An arginine projects from a helix of this target, a PadR family transcriptional regulator from Bacillota, into a site it shares with several tyrosines and lysines. The structures here are models, and every verdict on binding is a prediction drawn from the computed interface, with nothing measured.

Target sequence: MNIQFKKGALEMIVLLIIKKEPQYGYSLVQNISKHMMIAEGTVYPLLRRLVKESCLTTYYEPSMEGPARKYYELTRVGNQRLQQLKSEWHEFVSIVKIFIEESECE

Starting antibody Fv: VH: EVQLVQSGAEVKKPGSSVKVSCKASGGTFGPKLVSWVRQAPGQGLEWMGAIFPRDGTANYAQKFQGRVTITADESTSTAYMELSSLRSEDTAVYYCARVLLDSMMFYYWGQGTLVTVSS VL: NFMLTQPHSVSESPGKTVTISCTRSSGSIRDNAVQWYQQRPGSAPTTVIYEYSLRPSGVPDRFSGSIDSSSNSASLTISGLKTEDEADYYCQSYDDDLEVFVFGGGTKLTVL

Predicted structure:
């Protein structure tokens, strides 16, 4: 998959997964990796940015062994961001589809 | 529990290279970052570089760029740090550590490897 | 690109309280989480505080962490000092822009 497509959709994909249920960093990387190749070094900086922008909040779940596990949860601001991203994506895809279909009518 | 076990102490001549190993037991290097930190006698902690063992992506402190190479073998849960063109000021204890990516904290530390550079 | 500055040494008597500062040179202390490590002579460092104020399991509650945005600093506070607390203490953060780890210079705590 082209890297520009990955970058353009990654924030939306992350928010979609977290909207379904809170995620810890590793579970999020694993979920994305089922469908496309992604580096941990790309996902974690995005998570930190989304927390800084108030799109995500975090909480720690106690662990019987080792450090507590950090979970990411979608905020109201984050859900608003996600709905805007989904709308923009649907419009973009619709526009591209028009040109693809025009090309194929020949 | 995760333990990091490093290779033994080394004595090296100036101009040579050293390669220190760091093996994880009780887990893998997986999605976590493995980092190398050194400490010269009587001095503070100095970050050298880090690697994501799973995809092999490494990043280095500018001071060490060109002299340090960090690699990992996920199948053996072992990371390596190689420092070339050794000088006497490279005499230090070299630590590996496992960094937790959510907080970027050095949580699991190896026991340290003393590297002595003398003529 | 930012630096973390710590006092070179502090000393205090058993049972007393000590505070070790960690001042960030540029950008906000709130931008990147601060960790604290304890290092006893001849040993590897161990984490005593992470994410400014959280304690790992097994670290006594007499260890606490805080931040002060007006002075752009984080602090480690050790109350009820014991002789076993005599160690070097380092703060650490991460620069997301440069993708580098930053350590403070370390503070030697002496318990008299």
């Amino acid at each position: 998959m082209n890297i520009q497509f990955k970058k353009g959709a990654l924030e939306m994909i992350v928010l979609l997964i977290i909207k379904k249920e809170p995620q810890y960093g590793y579970s999020l990387v694993q979920n994305i990796s089922k469908h496309m190749m992604i580096a941990e070094g790309t996902v974690y900086p995005l998570l930190r940015r989304l927390v800084k922008e108030s799109c995500l909040t975090t909480y720690y779940e106690p662990s019987m062994e080792g450090p507590a596990r950090k979970y990411y949860e979608l905020t109201r601001v984050g859900n608003q961001r996600l709905q805007q991203l989904k709308s923009e994506w649907h419009e973009f895809v619709s526009i591209v589809k028009i040109f693809i279909e025009e090309s194929e009518c020949e | 529990e995760v333990q990091l076990v490093q290779s033994g102490a080394e004595v090296k001549k100036p101009g040579s290279s050293v390669k220190v190993s760091c093996k994880a037991s009780g887990g893998t290097f997986g999605p976590k970052l493995v980092s190398w930190v050194r400490q010269a006698p009587g001095q503070g902690l100095e970050w050298m570089g880090a690697i994501f063992p799973r995809d092999g992506t490494a990043n280095y402190a500018q001071k060490f760029q060109g002299r340090v190479t960090i690699t990992a073998d996920e199948s053996t849960s072992t990371a390596y740090m190689e420092l070339s063109s050794l000088r006497s000021e490279d005499t230090a204890v070299y630590y590996c550590a496992r960094v937790l990516l959510d907080s970027m904290m050095f949580y699991y530390w190896g026991q340290g490897t003393l590297v002595t550079v003398s003529s | 690109n930012f630096m973390l500055t710590q006092p070179h040494s502090v000393s205090e008597s058993p049972g007393k309280t000590v505070t070790i500062s960690c001042t960030r040179s540029s950008g906000s202390i709130r931008d990147n989480a601060v960790q604290w490590y304890q290092q006893r002579p001849g040993s590897a460092p161990t984490t005593v505080i992470y994410e400014y104020s959280l304690r790992p399991s097994g670290v006594p509650d007499r260890f606490s962490g805080s931040i002060d945005s007006s002075s752009n600093s984080a602090s480690l506070t050790i109350s009820g000092l014991k002789t076993e607390d005599e160690a070097d203490y380092y703060c650490q953060s991460y620069d997301d822009d440069l993708e580098v780890f930053v350590f403070g210079g370390g503070t030697k705590l002496t318990v008299l």

HC and LC mark the antibody's heavy and light chains, and residues without a prefix belong to the target. Numbering runs sequentially along each chain. Each step modifies the template, meaning the best design so far, and is compared with it.

## Step 1: HC D102L and LC E51Y

HC D102 in CDR-H3 rests against Y44 and K70 and hydrogen-bonds to Y72. LC E51 in CDR-L2 hydrogen-bonds to Y60 and forms a salt bridge with K70. Replacing both is predicted to be very harmful, and the variant cannot be placed reliably on the target. Removing the acids around K70 is a plausible cause, though this step cannot divide the blame.

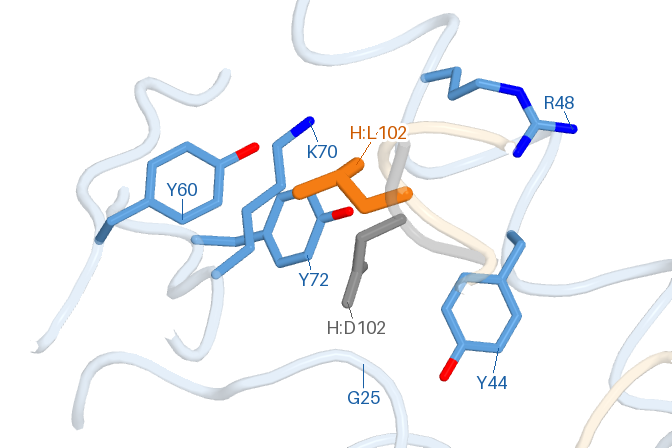
HC D102L is overlaid on the earlier pose near Y44, K70 and Y72, with the old side chain gray, the new one orange and target residues blue. Each close-up shows one of several predicted models, with close polar atoms joined by dashes; the text follows the consensus of the predictions, so the two can differ.

## Step 2: HC M104K

HC M104 in CDR-H3 lies against R48. The lysine variant underperforms badly in silico and has no dependable pose. Methionine offers a neutral surface for an arginine to lie along, whereas lysine probably brings charge repulsion.

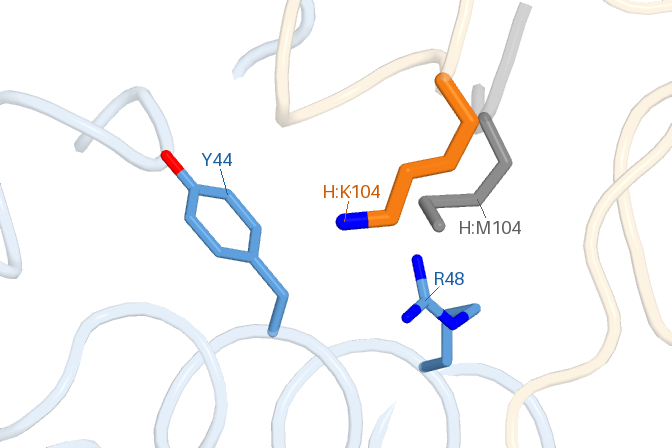
HC M104K is shown with Y44 and R48.

## Step 3: HC Y108K

HC Y108, at the end of CDR-H3, only grazes G66. The substitution is predicted to be harmless, but with no gain the template stays. Lysine finds no lasting contact, and there was apparently little to lose.

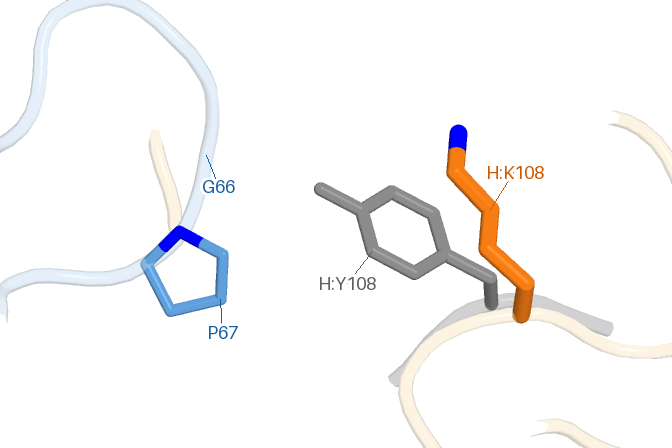
HC Y108K appears beside G66 and P67.

## Step 4: HC F29E

HC F29 in CDR-H1 has no stable contact with the target. Glutamate outperforms it in silico, and this variant becomes the template. The new side chain settles against Y26, so the benefit may come from engaging a ring that phenylalanine did not reach.

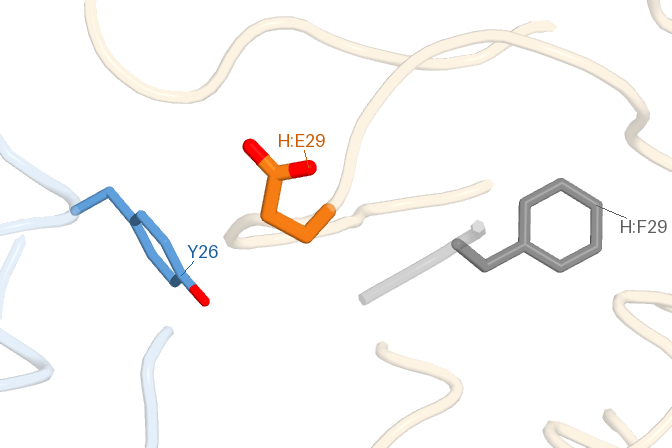
HC F29E is shown near Y26, with the old binder overlaid on the new pose.

## Step 5: HC D102Y and HC Y107K

HC D102 now sits against Y44, K70 and Y72, keeping its hydrogen bond, while HC Y107 in the same loop covers P67. Together the substitutions are predicted to be severely harmful, leaving no trustworthy pose. Crowding at the aspartate's site and loss of a favorable ring-on-proline contact could each contribute.

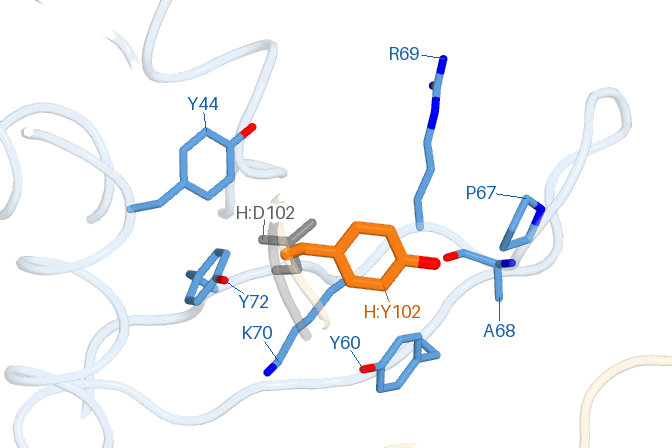
HC D102Y is superimposed on the earlier pose among Y44, P67, K70 and Y72.

## Step 6: HC D102L

Here only HC D102 changes, testing its contacts with Y44, K70 and Y72 in isolation. The variant underperforms by a wide margin in silico, and its placement is uncertain. Leucine is branched much like aspartate but has no charge or side-chain hydrogen bonding, which suggests that this spot depends on polar chemistry.

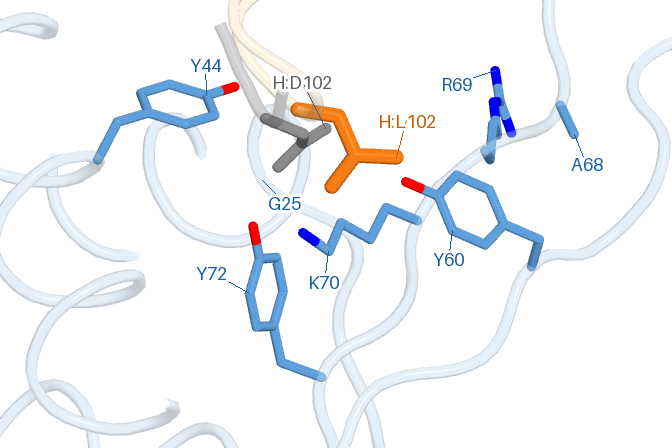
HC D102L is laid onto the earlier pose beside Y44, K70 and Y72.

## Step 7: HC P31Y and HC L101Y

HC P31 in CDR-H1 touches Y26, E40 and Y44. HC L101 in CDR-H3 leans on Y44 and hydrogen-bonds to R48 through its backbone. The pair is predicted to be harmful. HC Y31 retains only E40, and HC Y101 keeps Y44 without the bond to R48. The rings may be too bulky for a close approach, but neither is tested alone.

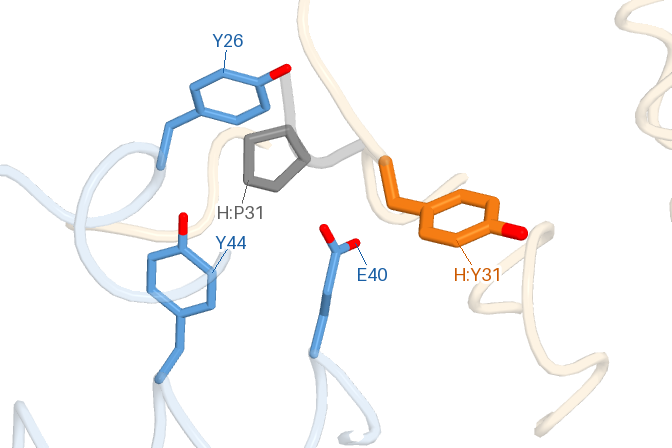
HC P31Y is drawn with Y26, E40 and Y44.

## Step 8: HC P31G and HC F106L

HC P31 again starts against Y26, E40 and Y44, while HC F106 in CDR-H3 has no persistent target contact. This combination is predicted to be helpful, and both substitutions enter the template.

HC G31 only brushes E40, and HC L106 stays out of contact. Elsewhere, HC E29 gains a salt bridge with R69 and HC L101 reaches E40, although HC E1 comes near the like-charged E65. A more flexible CDR-H1 might let neighbors settle better, but the credit belongs to the pair.

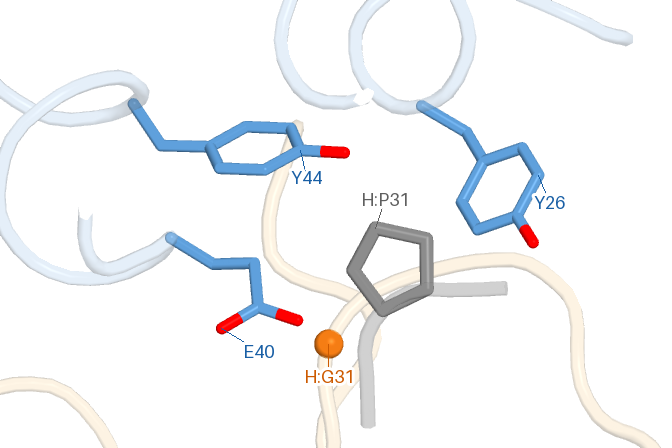
HC P31G is shown alongside Y26, E40 and Y44.

## Step 9: HC G30E

HC G30 in CDR-H1 skims Y26, E40 and Y44. In silico, the glutamate variant runs about level with the template and is not kept. HC E30 contacts Y26 and pairs with R69, and the HC G31 backbone bonds to E40. However, HC E29 loses its own bridge to R69, so one acid seems simply to take over from another.

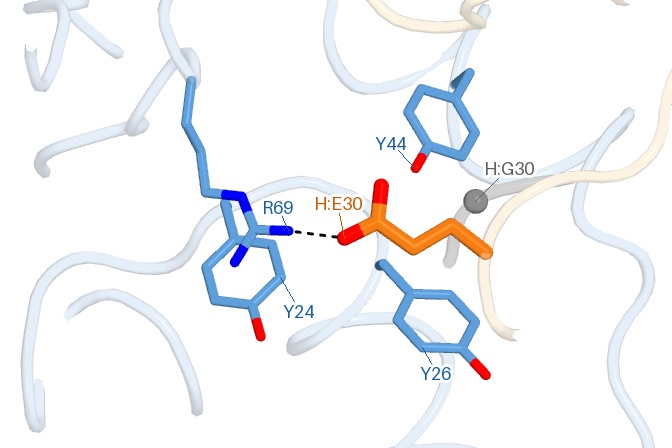
HC G30E appears with Y24, Y26, Y44 and R69.

## Step 10: HC P53V

HC P53 in CDR-H2 makes no sustained contact. Valine is predicted to be harmless, and the template is unchanged. It also stays off the target. HC Y107 picks up G66 while LC S57 loses a hydrogen bond to the S63 backbone, changes that may offset each other.

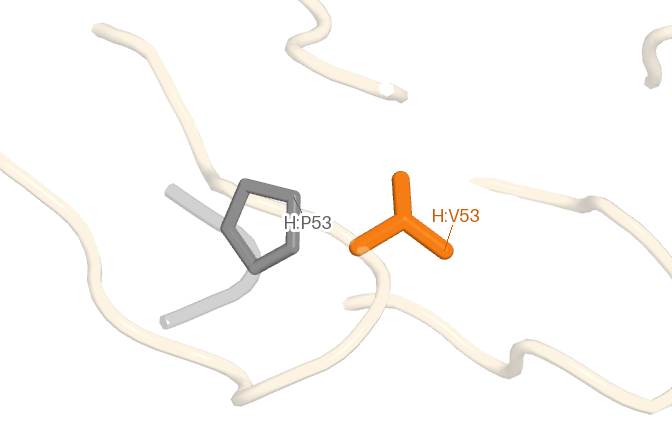
HC P53V is shown with the old binder on the new pose and no target residue close enough to draw.

## Step 11: HC E29P

HC E29 rests on Y26 and bridges to R69. With proline there, the design underperforms in silico. The new residue hardly reaches Y26 and cannot pair with R69. Those losses probably outweigh a new backbone bond from HC G31 to E40 and added packing of LC D31 against K52.

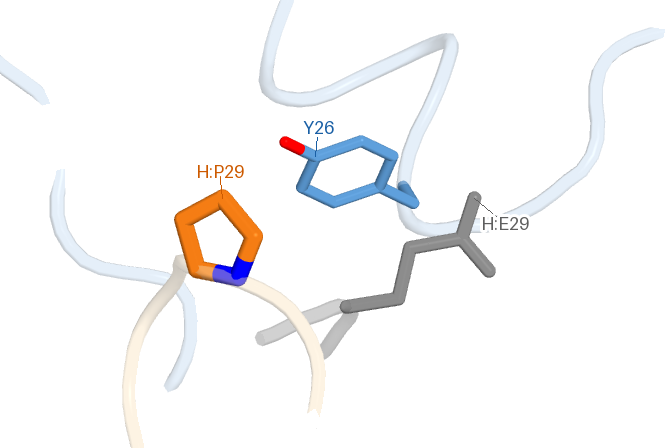
HC E29P is drawn beside Y26, with the old binder superimposed on the new pose.

## Step 12: LC Y50I

LC Y50, a framework residue, lies on P67 and hydrogen-bonds to the A68 backbone. Isoleucine is predicted to be harmless but is not carried forward. It holds neither contact, and HC M105, LC P56 and LC S57 also let go of P67, G66 and S63, respectively. The contacts do not explain why this costs so little.

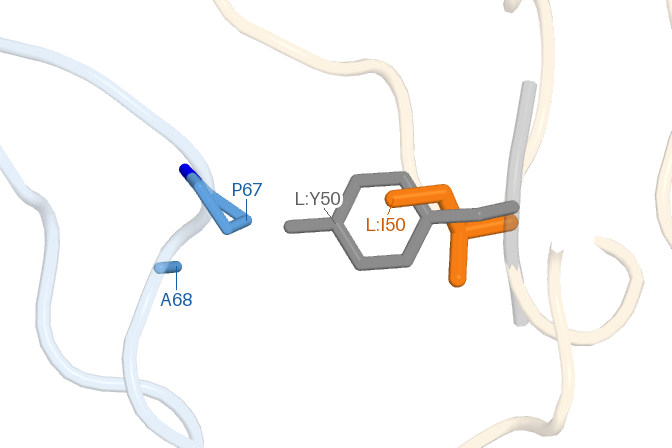
LC Y50I is shown next to P67 and A68.

## Step 13: HC M105A

HC M105 in CDR-H3 presses against P67. The alanine variant outperforms the template in silico and replaces it. Alanine has no regular target contact, but the HC G31 backbone now bonds to E40, LC D31 lies against K52, and HC E1 moves away from E65. LC P56 and LC S57 lose their contacts with G66 and S63. The smaller side chain may allow the Fv to seat more favorably overall.

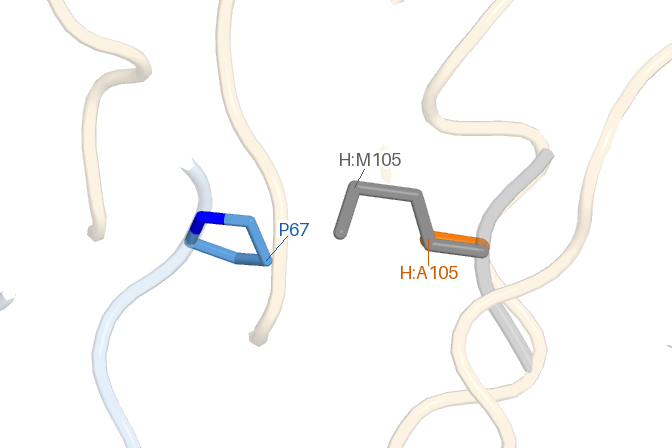
HC M105A is pictured with P67.

## Step 14: HC D102Q

In this template, HC D102 contacts Y44, K70 and Y72, hydrogen-bonding to Y72 and, through its backbone, to R48. Glutamine is predicted to be harmful. It stays against K70 and bonds to the backbones of A68 and K70, but gives up Y44, Y72 and R48, while HC F52 loses E40. Polarity alone seems insufficient, and aspartate's short reach, its charge or both probably matter.

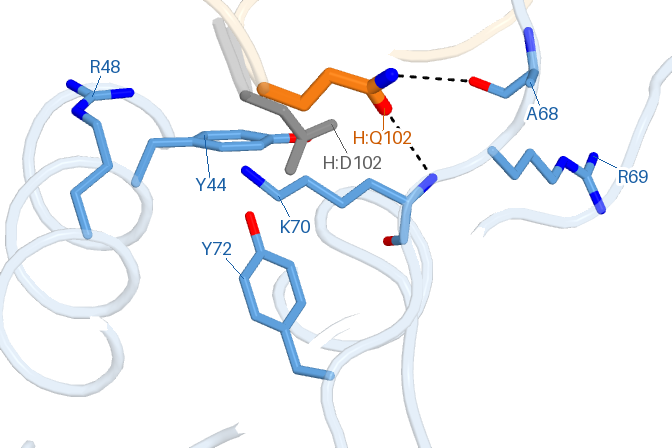
HC D102Q is shown among Y44, R48, A68, K70 and Y72.

## Step 15: LC Y50V

LC Y50 still covers P67 and bonds to the A68 backbone. Valine underperforms in silico. Both contacts disappear, along with the packing of LC E51 against Y60. Isoleucine lost the same direct contacts without a clear penalty, so the difference may reflect valine's smaller size or the template now carrying HC A105.

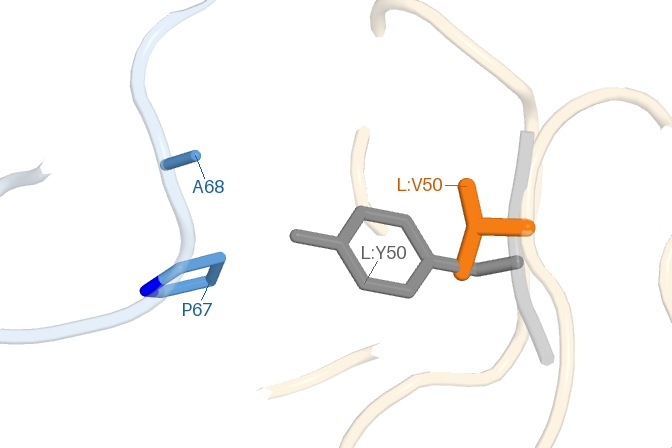
LC Y50V appears with P67 and A68.

## Step 16: HC D55N

HC D55 in CDR-H2 has only a glancing contact with A39. The amide is predicted to be harmless, leaving the template as it is. Asparagine touches A39 just as lightly, suggesting that the charge matters little here. HC E29 loses a hydrogen bond to Y24 and HC F52 loses E40, with no evident cost.

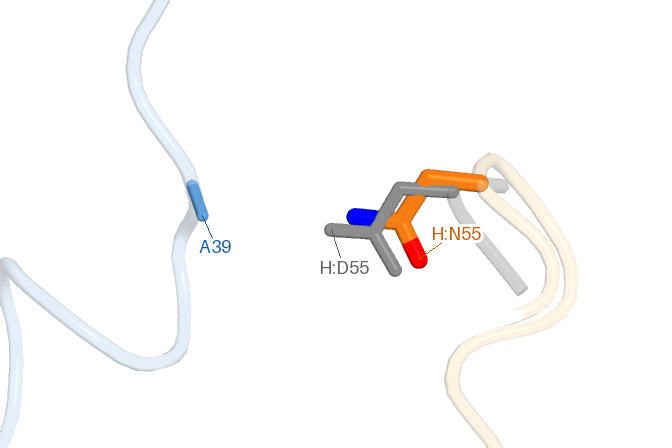
HC D55N is drawn near A39.

## Step 17: HC L101D and LC Y94N

HC L101 lies against E40 and Y44, with its backbone bonded to R48, which LC Y94 in CDR-L3 just grazes. The double substitution is predicted to be strongly harmful.

The pose shifts, leaving HC D101 in faint contact with Y44 and K70, and LC N94 without a stable partner. CDR-H1 gains contacts with Y26 and E65, but HC G31 loses its bond to E40, HC M104 leaves R48 and LC Y50 comes off P67. Repulsion between the new aspartate and E40 is a reasonable guess, though the LC change may contribute.

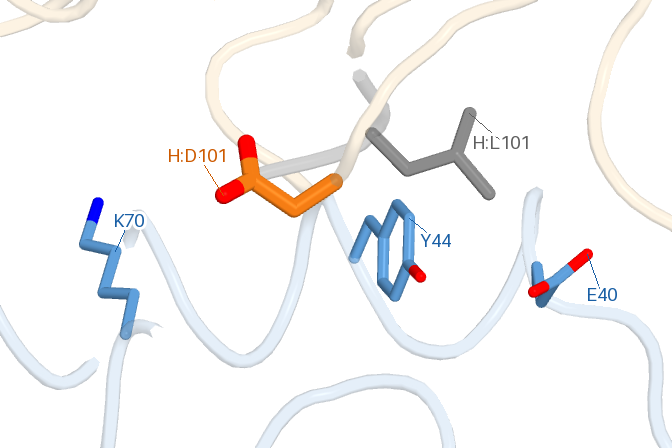
HC L101D is shown with E40, Y44 and K70.

## The final template and what the target favors

The best design in the series comes from step 13 and carries HC F29E, HC P31G, HC M105A and HC F106L. It far outperforms the starting Fv in silico, and its interface is modeled with confidence.

Final sequence: VH: EVQLVQSGAEVKKPGSSVKVSCKASGGTEGGKLVSWVRQAPGQGLEWMGAIFPRDGTANYAQKFQGRVTITADESTSTAYMELSSLRSEDTAVYYCARVLLDSMALYYWGQGTLVTVSS VL: NFMLTQPHSVSESPGKTVTISCTRSSGSIRDNAVQWYQQRPGSAPTTVIYEYSLRPSGVPDRFSGSIDSSSNSASLTISGLKTEDEADYYCQSYDDDLEVFVFGGGTKLTVL

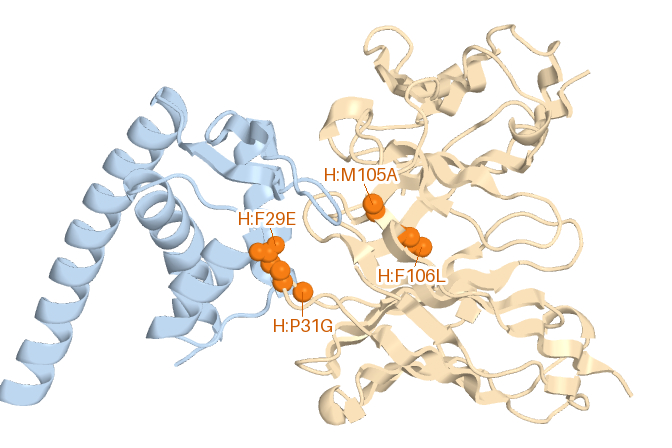
The whole final complex shows the target in pale blue, the binder in pale orange and the side chains that differ from the start as orange spheres.

The predictions favor an interface centered on CDR-H3. HC D102 is the clearest preference, a short acid among Y44, K70 and Y72 that neither leucine nor glutamine matches. Nonpolar surfaces surround it, with HC L101 on E40 and Y44, HC M104 along R48, and HC L100, HC Y107 and LC Y50 around P67.

Further out, the favored design meets basic residues with acids. HC E29 pairs with R69, LC E51 with K70, LC D31 with K52 and LC D96 with R48, though only the first is tested alone. Small side chains also suit the models at HC 105 and, in company with HC L106, at HC 31.

The predictions argue against lysine at HC 104, any tested replacement of HC D102, proline at HC 29 and valine at LC 50. Bulk at HC 31 and tyrosine or aspartate at HC 101 also look unfavorable, with the caveat that this evidence comes only from paired substitutions.